# Side-chain preferences of a minibinder against BolA-like protein 2

The binding site on BolA-like protein 2 posed a mixed chemical problem: a strand edge offering backbone hydrogen bonds lay beside a helical surface bearing both leucines and basic residues. Variants of a 65-residue minibinder were compared at this site. All structures and binding outcomes described here were computed, and none came from an assay.

Target sequence: MSGYTKQYLEDKLRKELDAVHIDLEDISDGCGAKYNAIIVSPKFEGKALLERHRMVNTILAEELQVIHAFSQKTLTPKQWEEKKQA

Starting binder sequence: GPVYEFEFKDMEELEKLHKNKDKVKDPRLRAMLKHDDDPGYEVFIMWSPDGGKTRVIVRMYRVPQ

Each step mutated the incumbent, the best design so far, and was judged against it. Residues belong to the binder unless assigned to the target.

## The first helix and the pairing strand

Step 1 made Glu12→Asp in the first helix, where the glutamate had no steady target contact. The variant was expected to bind about as tightly as the incumbent and was not retained. Asp12 could not be placed reliably, leaving no structural explanation.

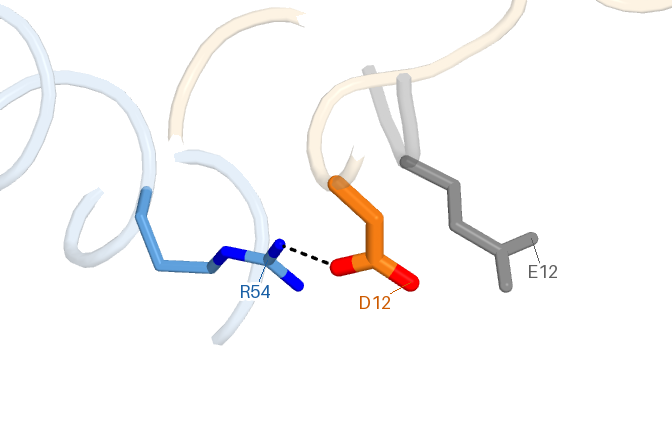
Glu12→Asp near target Arg54, with the old side chain gray, the new one orange and the target blue. Dashes in these pictures mark polar contacts in a single prediction; the text counts only contacts that most of the models share.

Step 2 combined Met46→Glu in the second strand, which paired with the target, and Pro49→Asn in the following loop. Met46 had rested on target Ser71, while Pro49 grazed target His68. The variant was predicted to be affinity-enhancing and became the incumbent. Glu46 kept the serine contact, and Asn49 formed a backbone hydrogen bond with target His68. Proline lacks an amide hydrogen, so its replacement may have extended the pairing, although neither mutation was tested alone.

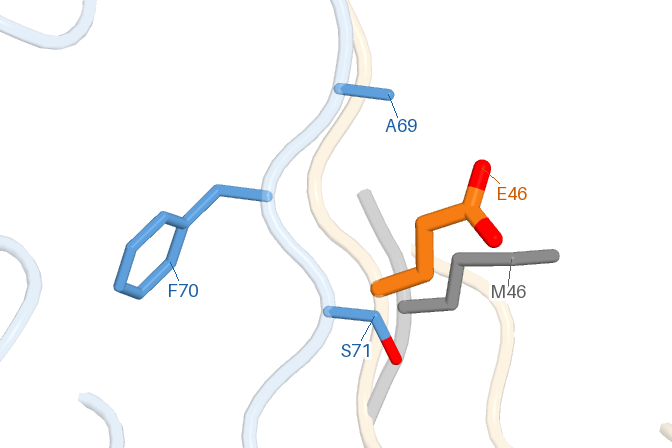
Met46→Glu beside target Ala69, Phe70 and Ser71.

Step 3 introduced His18→Tyr in the first helix, Asp37→Trp in a loop and Glu42→Gln in the pairing strand. His18 had touched target Leu50; Asp37 had formed a salt bridge with target Arg52, and Glu42 with target Lys73 and Lys83. The variant was modelled as binding less avidly and was dropped. Its geometry was uncertain, but removing acids that faced basic residues was a plausible cost.

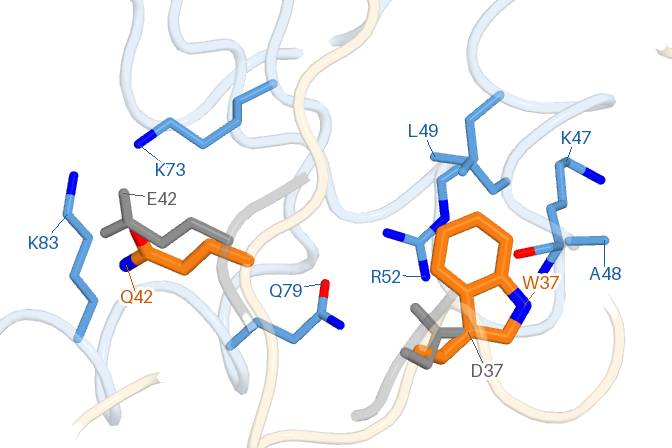
Asp37→Trp and Glu42→Gln with target residues including Arg52, Lys73 and Lys83.

Step 4 joined Glu12→Asp to the strand mutations Ile45→Leu and Trp47→Val. Glu12 had only brushed target Arg54, Ile45 lay against target Leu49 and His53, and Trp47 against target Leu64. Far tighter binding was expected, and all three were carried forward. Asp12 formed a salt bridge with target Arg54, while Leu45 and Val47 still touched target His53 and Leu64, respectively, and preserved the backbone pairing. Asn49 gained hydrogen bonds to the backbone of target Leu64 and Ile67. The smaller valine may have let the loop settle closer, but credit could not be apportioned.

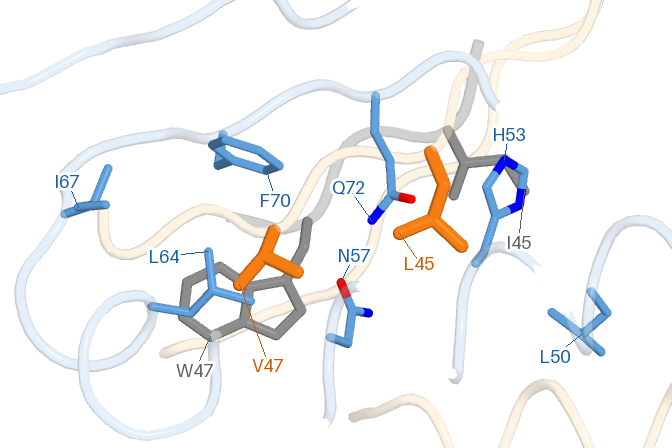
Ile45→Leu and Trp47→Val near target His53, Leu64, Phe70 and Gln72.

## The helical contact surface

Step 5 paired Met11→Trp in the first helix with Asp50→Asn in the loop after the strand. Met11 had lain against target His53 and Arg54, and Asp50 had hydrogen-bonded to target His68. The pair was predicted to be strongly affinity-lowering and was rejected. Trp11 additionally reached target Leu50 and Asn57, but the Asp12 salt bridge and the hydrogen bond from position 50 disappeared. Either loss could have outweighed the added packing.

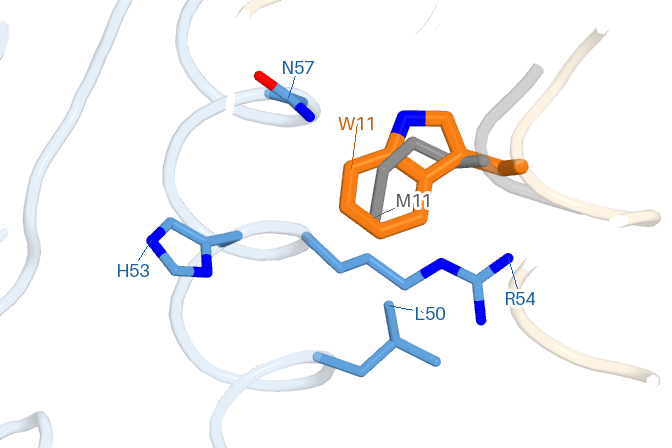
Met11→Trp against target Leu50, His53, Arg54 and Asn57.

Step 6 made Asp36→Leu in the second helix, where the aspartate scarcely reached target Leu49. The variant was modelled as binding more avidly and replaced the incumbent. Leu36 settled against target Leu50, and Asp37 gained a hydrogen bond to the backbone of target Leu49. A hydrocarbon side chain probably suited this leucine patch better than a carboxylate, which is costly to strip of water.

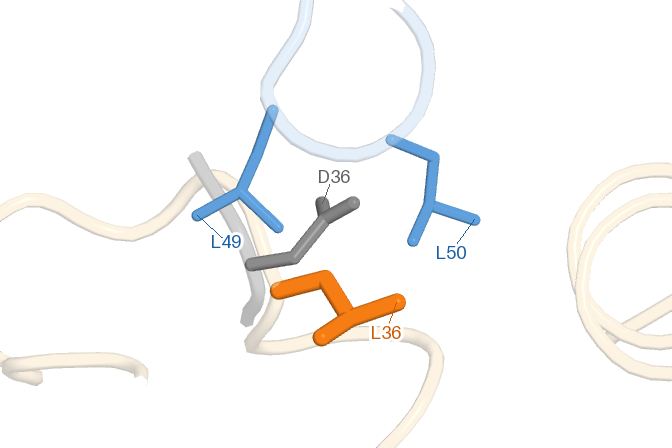
Asp36→Leu beside target Leu49 and Leu50.

Step 7 tested Met11→Tyr, replacing the side chain that rested on target His53 and Arg54. Weaker binding was expected, so methionine stayed. Tyr11 kept those contacts, reached target Leu50 and hydrogen-bonded to the target backbone. The added contacts did not explain the decline; a rigid ring may have fitted less comfortably than a flexible chain.

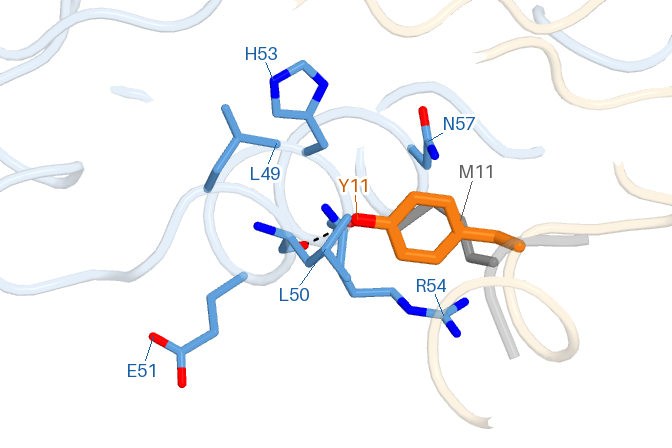
Met11→Tyr near target Leu50, His53 and Arg54.

## The pairing strand and its surroundings

Step 8 made Val47→Met where valine touched target Leu64 and paired with the backbone of target Phe70. The mutation was predicted to be affinity-lowering and was discarded. Met47 additionally reached target Asn57, but Asn49 lost its hydrogen bond to target Ile67, suggesting that the longer chain disturbed the loop.

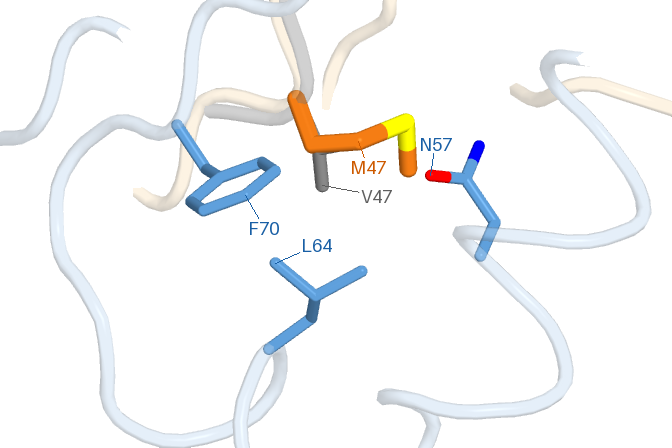
Val47→Met among target Asn57, Leu64 and Phe70.

Step 9 introduced Leu45→Tyr where leucine contacted target His53 and paired with target Gln72. The variant was modelled as binding less avidly, and leucine remained. Tyr45 kept both interactions and added a hydrogen bond to target Asn57. The contacts alone gave no reason for the loss, though accommodating a large, partly polar ring may have been costly.

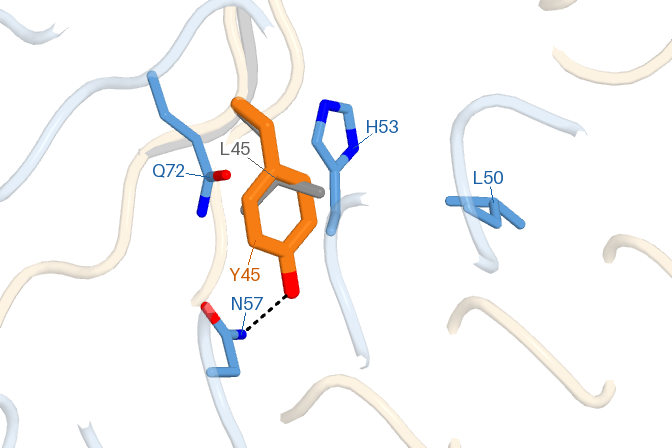
Leu45→Tyr near target His53, Asn57 and Gln72.

Step 10 made Val43→Thr at a strand position resting on target Leu49. The variant was expected to bind about as tightly, and the incumbent stood. Threonine kept the contact, probably because its branched shape resembles that of valine.

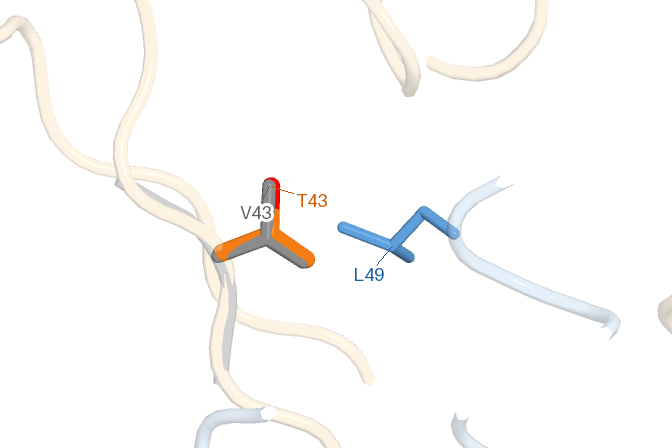
Val43→Thr beside target Leu49.

Step 11 combined Asp12→Trp, Asp37→Ala and, at the strand's end, Ser48→Tyr. The aspartates had engaged target Arg54 and the backbone of target Leu49, respectively, while Ser48 grazed target His68 and Ala69. The combination was predicted to be strongly affinity-lowering and was dropped. Tyr48 lay against target Ala69, but neither Trp12 nor Ala37 held a steady contact. Losing the aspartates' polar interactions was a likely contributor.

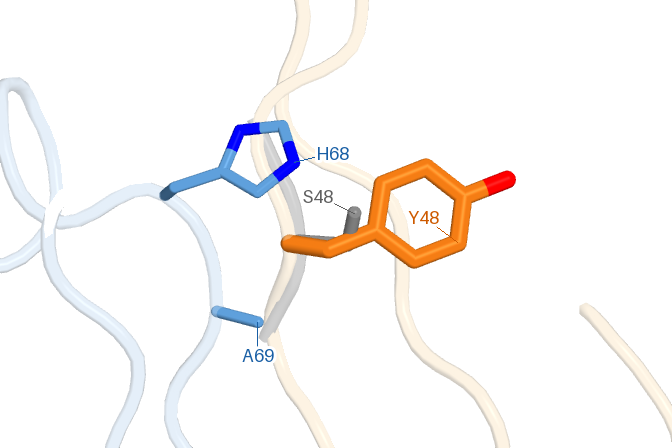
Ser48→Tyr beside target His68 and Ala69.

Step 12 made Phe44→Thr in the strand, where the ring leaned on target Lys73. The variant was modelled as binding more avidly and became the incumbent. Thr44 touched the same lysine, so contacts did not account for the gain. Threonine's preference for strands, or its polarity beside a charged residue, may have helped.

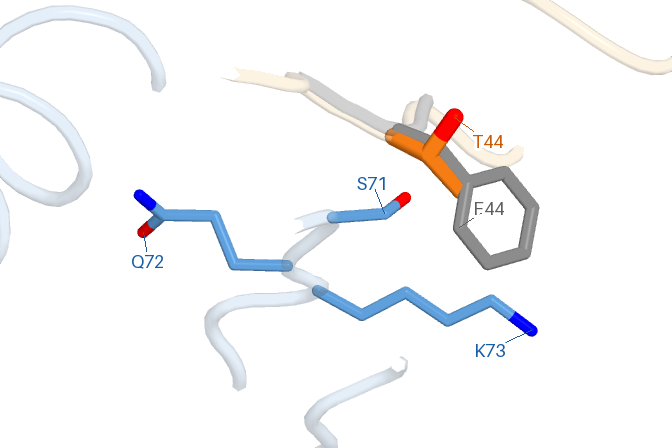
Phe44→Thr opposite target Ser71, Gln72 and Lys73.

## The strand and first helix together

Step 13 introduced His18→Ile, Leu45→Thr and Asn49→Met. His18 and Leu45 had contacted target Leu50 and His53, respectively, and Asn49 had hydrogen-bonded to the backbone of target Leu64 and Ile67. Far weaker binding was expected, and the incumbent was kept. Ile18 retained its contact and Thr45 hydrogen-bonded to target His53, but Met49 lost both of those asparagine bonds. Leu36 and Val47 also lost their packing, suggesting a broadly loosened interface.

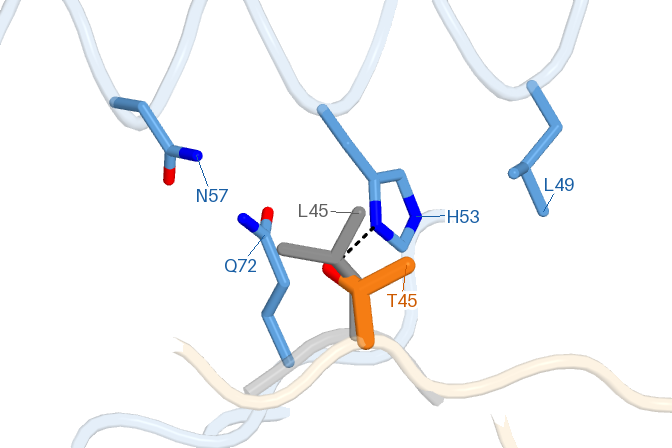
Leu45→Thr near target Leu49, His53, Asn57 and Gln72.

Step 14 combined His18→Trp, Glu46→Ile and Val47→Trp. On the target, the old residues had touched Leu50, the stretch from Ala69 to Ser71, and Leu64, respectively. The variant was predicted to be strongly affinity-lowering and was rejected. Trp18 added a contact with target Ala48, but Ile46 touched only target Ser71, and an Asn49 hydrogen bond moved from target Ile67 to target Gln65. Bulk at position 47 may again have shifted the loop, though its effect was not isolated.

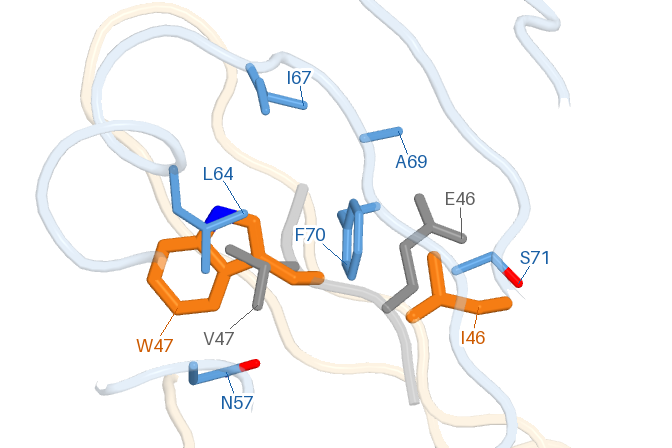
Val47→Trp and Glu46→Ile near target Leu64, Ile67, Ala69 and Ser71.

Step 15 made Glu15→Phe in the first helix, with Leu45→Tyr and Glu46→Leu. Glu15 had formed a salt bridge with target Arg54, Leu45 touched target His53, and Glu46 spanned target Ala69 to Ser71. The variant was modelled as binding far less avidly and was discarded. Both new rings reached target Leu50, while Leu36 lost that contact and Glu42 and Thr44 ceased packing against target Lys73. Leu46 preserved its predecessor's contacts. The missing salt bridge and aromatic crowding were both plausible causes.

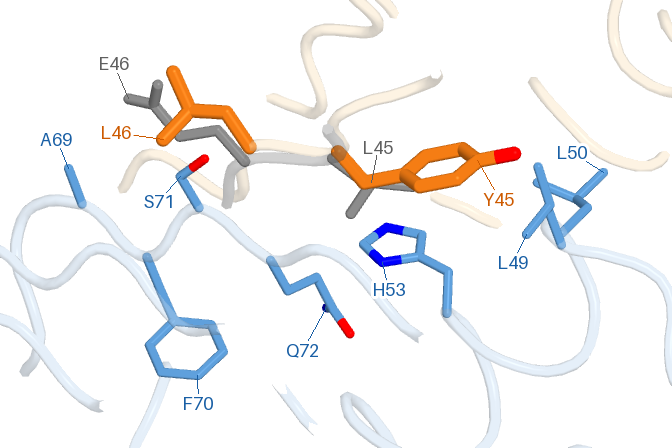
Leu45→Tyr and Glu46→Leu near target Leu49, Leu50, His53 and Ala69 to Gln72.

Step 16 paired Met11→Phe with Val47→Ala. The methionine had rested on target His53 and Arg54, and the valine on target Leu64. Weaker binding was expected, and neither mutation was kept. Phe11 additionally reached target Leu50 and Ala47 retained its contacts, but Glu46 lost target Phe70, and Asn49 again traded target Ile67 for target Gln65. The ring, the undersized alanine or both may have been responsible.

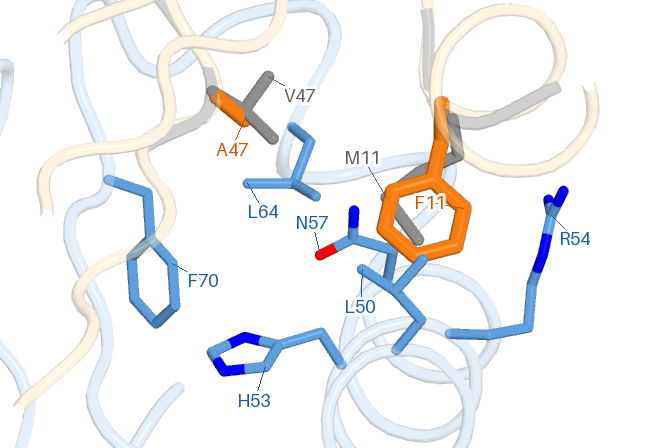
Met11→Phe and Val47→Ala near target Leu50, His53, Arg54 and Leu64.

## The complete interface

The best design was the incumbent from step 12, predicted to bind far more tightly than the start, with a confidently modelled interface. It carried Glu12→Asp, Asp36→Leu, Phe44→Thr, Ile45→Leu, Met46→Glu, Trp47→Val and Pro49→Asn.

Final binder sequence: GPVYEFEFKDMDELEKLHKNKDKVKDPRLRAMLKHLDDPGYEVTLEVSNDGGKTRVIVRMYRVPQ

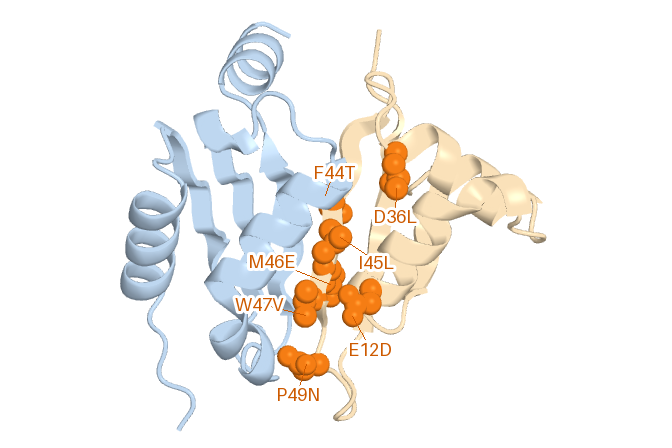
The final complex, with the target pale blue, the binder pale orange and side chains that differ from the start as orange spheres.

The predictions favored a strand that paired with target Phe70 and Gln72 and carried moderately sized side chains: threonine at 44, leucine at 45, valine at 47, and valine or threonine at 43. Glu46 and Asn49 were favored together, with the asparagine fastening the loop to the target backbone. Against the target's helical surface, the preferred residues were flexible Met11 and hydrophobic Leu36. Acids at 12, 15 and 42 complemented target Arg54, Lys73 and Lys83, and Asp37 held the backbone of target Leu49, although these acids were removed only in combinations.

The predictions disfavored aromatic rings at 11, tyrosine at 45, longer side chains at 47 and combinations that stripped away polar anchors. Additional contacts alone were a poor guide to predicted affinity.